User: How can a small helical binder cover an aromatic patch bordered by lysines and arginines? The target is a PPOX class F420-dependent oxidoreductase from Chloroflexota.

Target sequence: MATKTSPPSPVASASSPTRWMLMADARTAILTAEFVALTTYRLDGRAVTTPVWAAAEDGRLYIFSNAKAGKVKRLRNSGRATLAPCTFAGKITGSEHPAEAVLLPADQMPRVWQRLIKKYGLPARAFAFYDWLRNRIGMEPSAGIEVRLTP

Starting minibinder, the first template: EEEDGSDAQDIFLMRFMSTFSRLVRELRRLRRDGRGSRRRYRRIRRLLIRLILYFLLYILLEIRQ

Structure prediction before any mutation:
């Protein structure tokens, strides 16, 4: 019996739900959720989860945050992230999905606000105006975060 | 410490959105019904005060940082 000669089977069972279908369901739920839980990681690997406003565009999520927030500090060390849909109180309501997050250059913040305003409307306009005003008086601008769901 | 920071603004941001959603629902009911009860007007006032409060708390936490 030649157990070493089994190549990786190119044929998966056509009738069974695949990991790809389960991941596609999780991806869709995250990209369409009203709110998402963003998990970022400390240097020692411990996870920290916070609920965020997130707007999807072209399969990516756009988030704003205070530049001094813990999630921003953690993303400076590592772009490793995890996303899940959540309630406004942060209760996770769906499957988690691995992701990679990047801190955006400051000149991308208007586009982040455009995406958030499209999704959330007047509340996002209020916070966009506050961020604009802060920039006018010399305060530190909000951080923009782009999150990609990884395969 | 360098990895940690206050995420309390996220709480106020999320509560602001929840309060706004409730306010919009009450305003739609008032418009549909024409004229609301005294109880509905009091509820709308409370929601407006909370909305302003959560926005101000978000701002105050930003200034303290």
């Amino acid at each position: 019996m030649a157990t070493k000669t089994s190549p990786p089977s190119p044929v998966a069972s056509a009738s069974s739900p695949t990991r790809w279908m389960l991941m596609a369901d999780a991806r869709t739920a995250i990209l369409t959720a009203e709110f998402v839980a963003l998990t970022t990681y400390r240097l020692d690997g411990r996870a920290v989860t916070t609920p965020v406003w997130a707007a999807a565009e072209d399969g990516r999520l756009y988030i704003f945050s205070n530049a001094k927030a813990g999630k921003v500090k953690r993303l400076r060390n590592s772009g490793r992230a995890t996303l899940a849909p959540c309630t406004f109180a942060g209760k996770i309501t769906g499957s988690e999905h691995p992701a990679e997050a990047v801190l955006l250059p400051a000149d991308q913040m208007p586009r982040v606000w455009q995406r958030l305003i499209k999704k959330y409307g007047l509340p996002a306009r209020a916070f966009a105006f506050y961020d604009w005003l802060r920039n006018r008086i010399g305060m530190e601008p909000s951080a923009g975060i782009e999150v990609r769901l990884t395969p | 410490e360098e990895e940690d920071g206050s995420d309390a603004q996220d709480i106020f941001l999320m509560r602001f959105m929840s309060t706004f959603s409730r306010l919009v629902r009450e305003l739609r009911r008032l418009r549909r019904d024409g004229r609301g009860s005294r109880r509905r007007y009091r509820r709308i006032r409370r929601l407006l005060i909370r909305l302003i409060l959560y926005f101000l708390l978000y701002i105050l936490l930003e200034i303290r940082q």

Advisor: It must fit the rings while accommodating the charges around them. Every structure and outcome here is computed, and no affinity is measured.

User: How does round one, with asparagine in place of the binder's Asp4 and serine in place of Glu62, alter the interaction?

Advisor: The predicted interaction is greatly diminished. Asp4, in the first helix, and Glu62, in the second, form salt bridges to target Arg42 and Arg134. Neither neutral replacement keeps a steady contact, and the pose shifts. Either lost charge could matter.

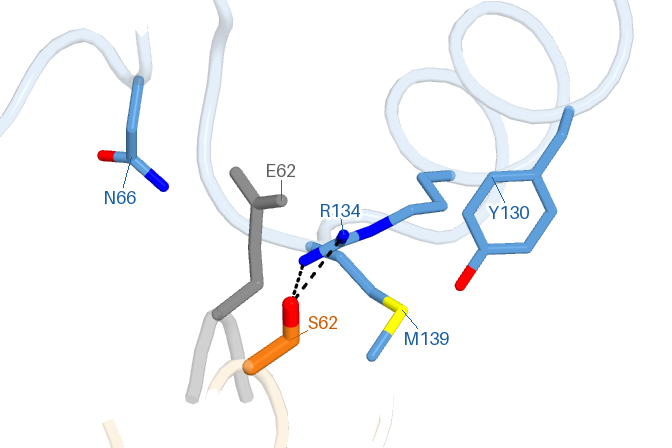
Serine in place of Glu62 near target Asn66, Tyr130 and Arg134, with old side chains gray, new ones orange and target residues blue. Here and below, any dashes link polar atoms that lie close in one sampled model; the text counts only contacts that most of the models share.

User: Are histidine in place of Phe16 and leucine in place of Phe55 harmful or helpful?

Advisor: Very harmful, apparently, in the prediction. The two phenylalanines, one per helix, share target Phe127 and also reach its neighbors Pro123, Ala126 and Tyr130. Both replacements lose hold, suggesting that this patch favors large hydrophobic rings.

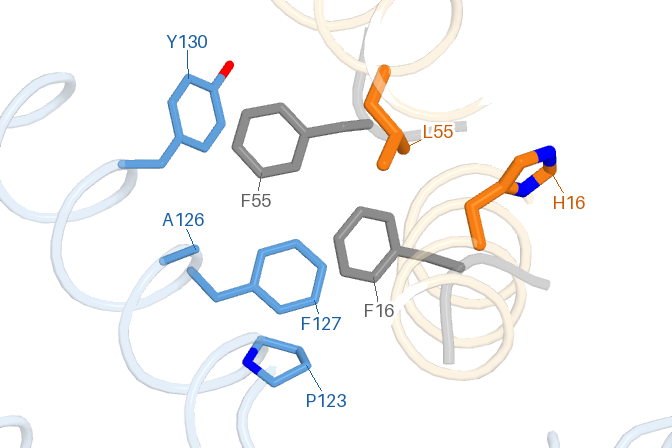
Histidine in place of Phe16 and leucine in place of Phe55, beside target Pro123, Phe127 and Tyr130.

User: Would tyrosine in place of Phe16 and isoleucine in place of Tyr58 change binding?

Advisor: Yes, it is predicted to weaken. Tyr16 keeps the old contacts and adds target Trp53. In the second helix, Tyr58 spans target Phe127 and Tyr130, while isoleucine reaches only Phe127, a plausible cost.

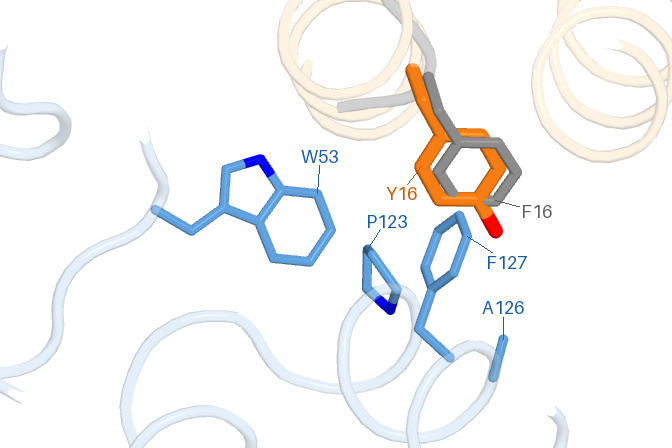
Tyrosine in place of Phe16, beside target Trp53, Pro123 and Phe127.

User: Are glutamine in place of Glu3 and alanine in place of Ser6 expected to increase affinity?

Advisor: No; a decrease is expected. At the first helix's start, Ala6 gains packing on target Asn66, Lys68 and Ala69. But Gln3 trades contacts with target Arg42, Leu43 and Arg74 for Gly70, and two neighboring salt bridges disappear, perhaps outweighing that gain.

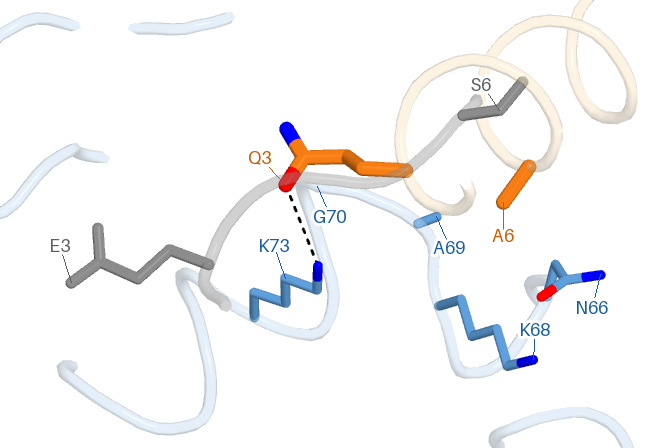
Glutamine in place of Glu3 and alanine in place of Ser6 near target Ala69 and Gly70, with the old binder laid onto the new pose.

User: What do threonine in place of Leu13 and phenylalanine in place of Tyr58 do to the interaction?

Advisor: It is greatly diminished in the model. Phe58 keeps both aromatic partners. Leu13, in the first helix, touches target Trp53, Phe64 and Phe127; threonine misses Trp53, possibly because it is shorter. The pose shifts, and the binder's Phe16 loses its packing.

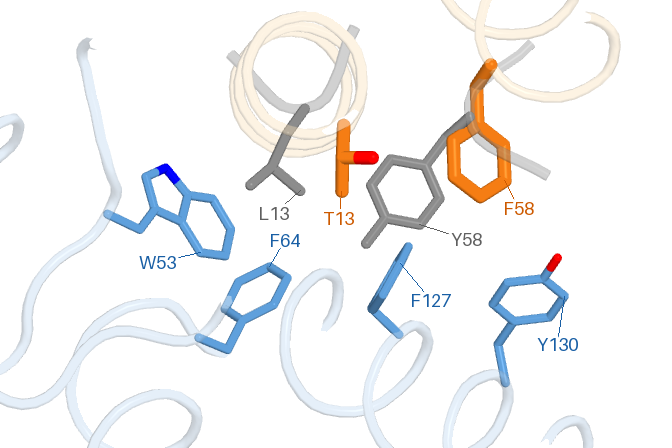
Threonine in place of Leu13 and phenylalanine in place of Tyr58, among target Trp53, Phe64, Phe127 and Tyr130.

User: Do glutamine in place of Leu13 and phenylalanine in place of Ser18 harm or help?

Advisor: They apparently help predicted binding, and both enter the template. Glutamine reaches all three of leucine's partners, so reach may matter more than hydrophobicity there. Phe18 meets target Phe88, as serine does, but offers that loop residue a broad ring. Their contributions cannot be separated.

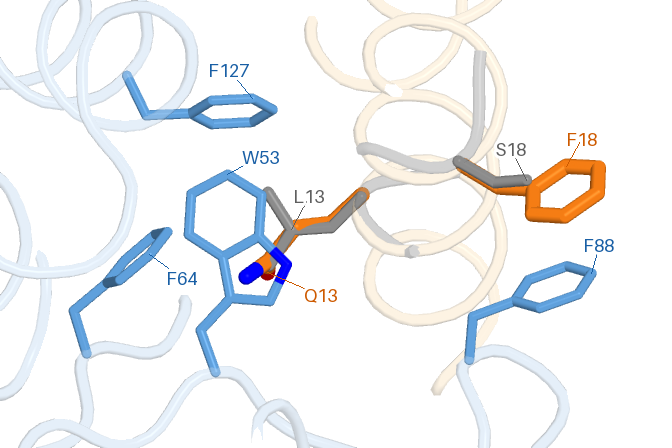
Glutamine in place of Leu13 and phenylalanine in place of Ser18, with target Trp53, Phe64, Phe88 and Phe127.

User: Would asparagine in place of Met14, leucine in place of Met17 and aspartate in place of Glu62 bind differently from this template?

Advisor: Yes, much more weakly, the model predicts. Met14 lies across target Phe35, Pro51, Val52, Trp53 and Phe88. Asparagine adds hydrogen bonds but packs only on Phe35. Leu17 keeps its partners, and Asp62 keeps the salt bridge to target Arg134. Lost packing may contribute, but three mutations obscure the cause.

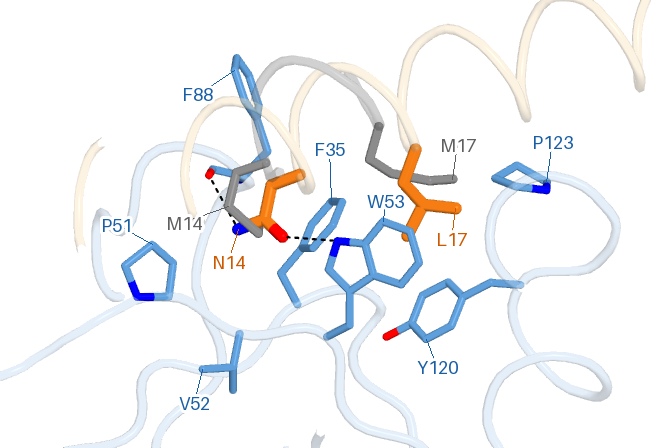
Asparagine in place of Met14 and leucine in place of Met17, around target Phe35, Trp53 and Tyr120.

User: Should lysine in place of Asp7, arginine in place of Ser21 and aspartate in place of Glu62 raise affinity?

Advisor: Yes, an increase is expected, and all three join the template. Lys7 gives up aspartate's contact with target Thr50, but Arg21 extends the first helix's reach with a salt bridge to target Glu34. Asp62 holds target Tyr130 and Arg134 and adds a hydrogen bond to Asn66. The new polar pairings may explain the shared gain.

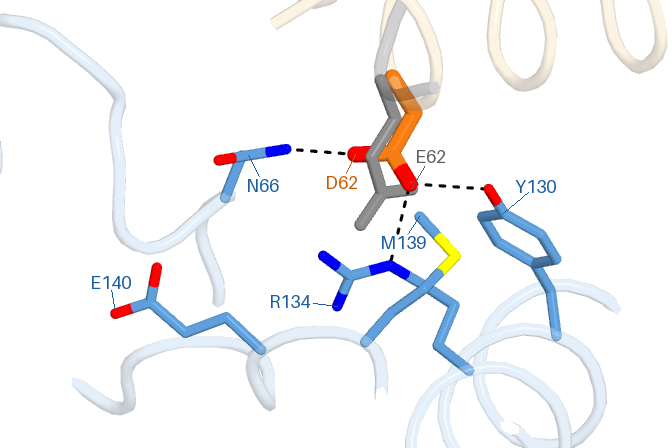
Aspartate in place of Glu62, with target Asn66, Tyr130 and Arg134.

User: How do leucine in place of Met17 and asparagine in place of Asp33 alter the interaction?

Advisor: The computed interaction is greatly diminished. Position 33 has no steady contact either way, so suspicion falls on Leu17. It retains target Phe35, Trp53, Tyr120 and Pro123, although the binder's Tyr58 and Asp62 lose contacts. Branched leucine may fit less easily than flexible methionine.

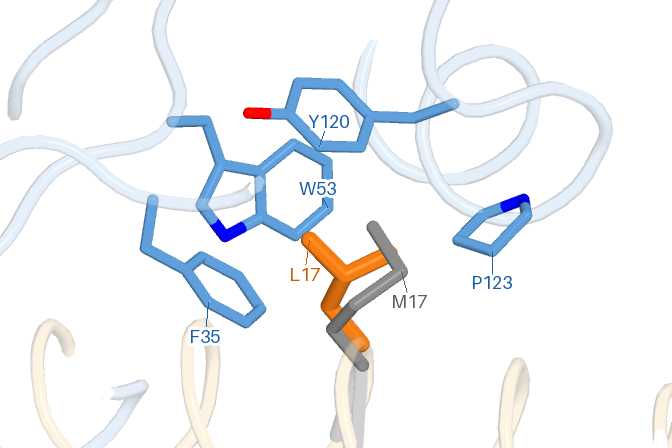
Leucine in place of Met17, among target Phe35, Trp53, Tyr120 and Pro123.

User: Are tyrosine in place of Arg21 and threonine in place of Asp62 harmful or helpful?

Advisor: Very harmful, apparently, as modelled. The mutations remove the charges paired with target Glu34 and Arg134, a likely cost. The variant cannot be placed reliably, so its contacts are unknown.

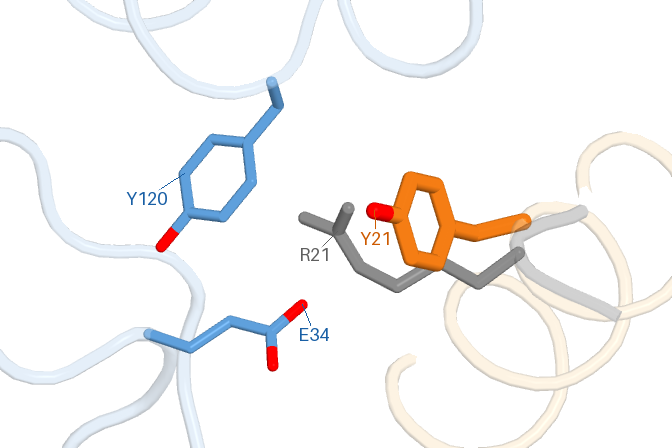
Tyrosine in place of Arg21 near target Glu34 and Tyr120, with the variant laid onto the template's pose.

User: Would lysine in place of Phe16, valine in place of Phe20 and leucine in place of Ile59 change binding?

Advisor: Yes, it is predicted to be far weaker, with no trustworthy pose. In the template, the two rings cover target Leu122, Pro123 and Phe127, while Ile59 meets Tyr130. A charge and a smaller side chain probably suit that hydrophobic surface poorly.

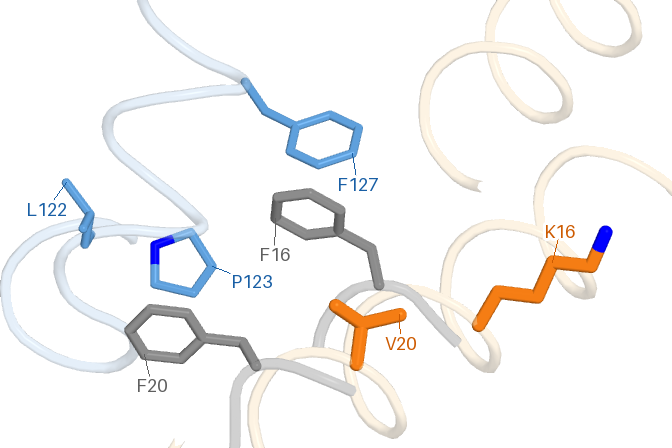
Lysine in place of Phe16 and valine in place of Phe20 near target Leu122, Pro123 and Phe127, with the variant laid onto the template's pose.

User: Are glutamine in place of Ala8, asparagine in place of Met14 and valine in place of Gln65 expected to increase affinity?

Advisor: No; a decrease is expected. Position 8 stays out of contact, and the terminal Val65 swaps a backbone hydrogen bond to target Lys68 for packing. Asn14 again forms hydrogen bonds but leaves target Pro51 and Val52, suggesting that polar bonds compensate poorly for methionine's coverage.

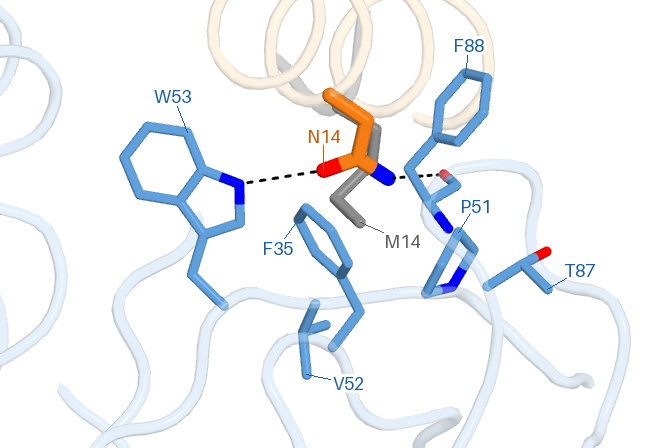
Asparagine in place of Met14, beside target Phe35, Pro51, Val52, Trp53 and Phe88.

User: What do leucine in place of Ser6 and leucine in place of Met17 do to the interaction?

Advisor: It is greatly diminished in the prediction. Leu6 loses serine's contact with target Ala69, and Leu17 keeps the same four partners. The contacts explain little, but all three variants with Leu17 fare much worse, although it never appears alone.

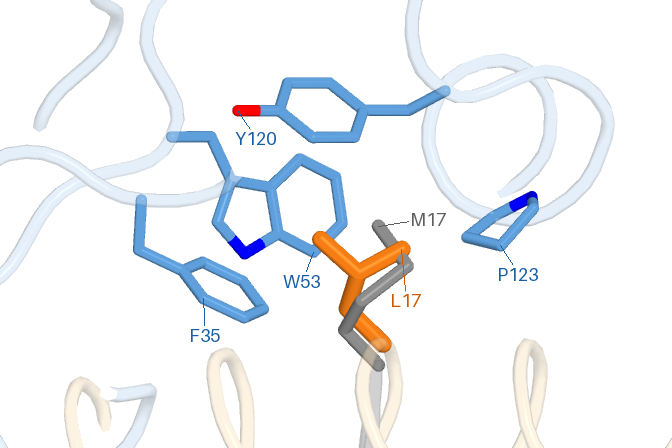
Leucine in place of Met17, with target Phe35, Trp53, Tyr120 and Pro123.

User: Do isoleucine in place of Glu3, lysine in place of Arg15 and methionine in place of Gln65 harm or help?

Advisor: Neither, apparently, for predicted binding, so the template stays. Ile3 loses a salt bridge to target Arg74, and position 15 still just grazes target Phe88. Met65 keeps the backbone bond to target Lys68 and adds packing there and on Asn66. These peripheral changes may be minor or may cancel.

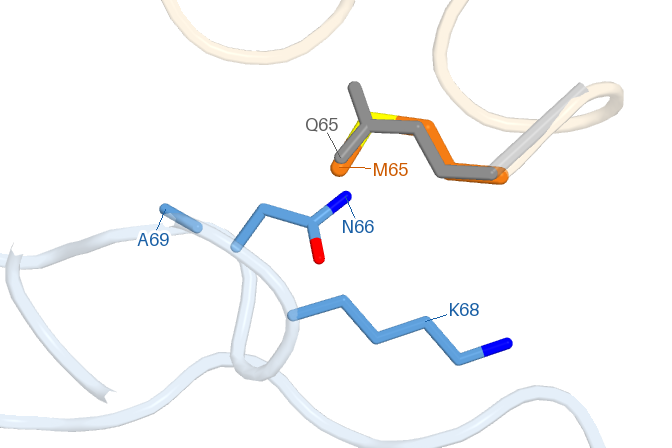
Methionine in place of Gln65, beside target Asn66, Lys68 and Ala69.

User: Would threonine in place of Glu3 and tyrosine in place of Phe16 bind any differently?

Advisor: No, essentially no differently in the model, and neither is kept. The binder's Glu2 takes over the salt bridge to target Arg74. Tyr16 preserves packing on target Pro123 and Phe127, which suggests that position 58 is the larger problem in round three.

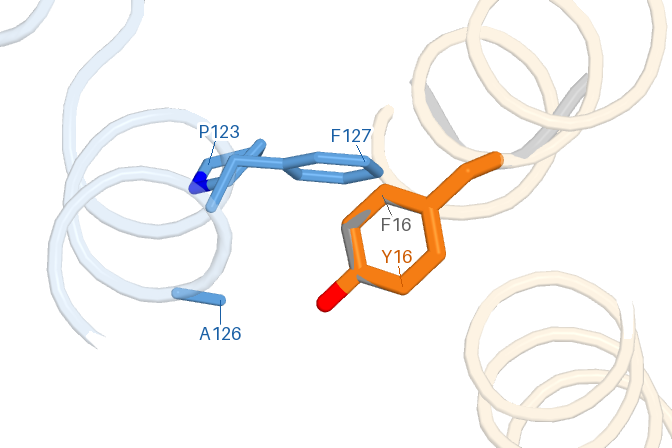
Tyrosine in place of Phe16, beside target Pro123, Ala126 and Phe127.

User: Should tyrosine in place of Ile59 and glutamate in place of Ile63 raise affinity?

Advisor: No; a decrease is expected. Tyr59 adds target Phe127 and Arg134 to isoleucine's Tyr130, while Glu63 loses a faint touch on Tyr130 and Met139. The binder's Glu3, Gln13 and Met14 each lose a contact, so the bulkier ring may disturb the fit.

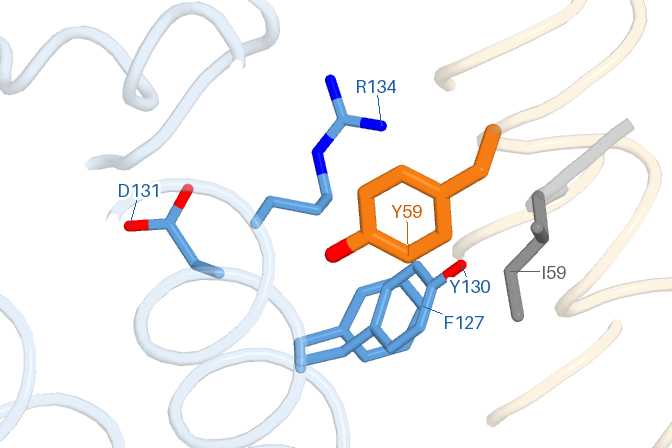
Tyrosine in place of Ile59, with target Phe127, Tyr130 and Arg134.

User: Which design comes out best, and what does this target want?

Advisor: The round-eight template, which carries Lys7, Gln13, Phe18, Arg21 and Asp62, has a confidently modelled interface and is predicted to bind better than the start.

Final sequence: EEEDGSKAQDIFQMRFMFTFRRLVRELRRLRRDGRGSRRRYRRIRRLLIRLILYFLLYILLDIRQ

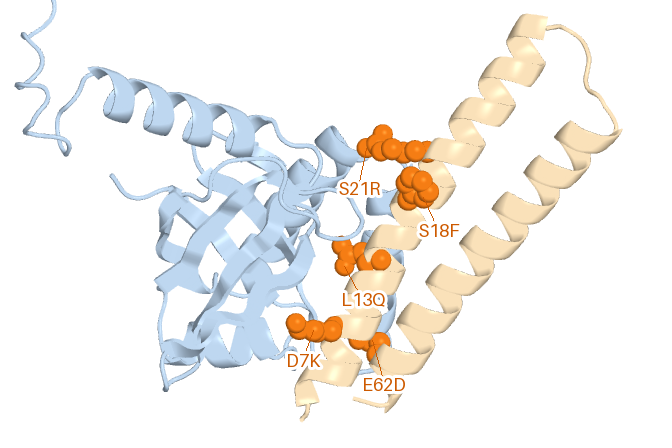
The final complex, with the target pale blue, the binder pale orange and side chains that differ from the start as orange spheres.

The predictions favor methionines at binder positions 14 and 17 against target Phe35 and Trp53, and enough reach at 13 to meet Trp53, Phe64 and Phe127. They favor rings at 16, 20, 55 and 58 over the target surface from Leu122 to Tyr130, and one at 18 against Phe88. At the edges, they favor arginine at 21 for target Glu34 and an acid at 62 for target Arg134, while positions 3 and 65 seem more forgiving.

They disfavor leucine at 17, short polar residues at 13 and 14, loss of those rings and a neutral residue at 62. Because the mutations come in groups, each preference remains an inference.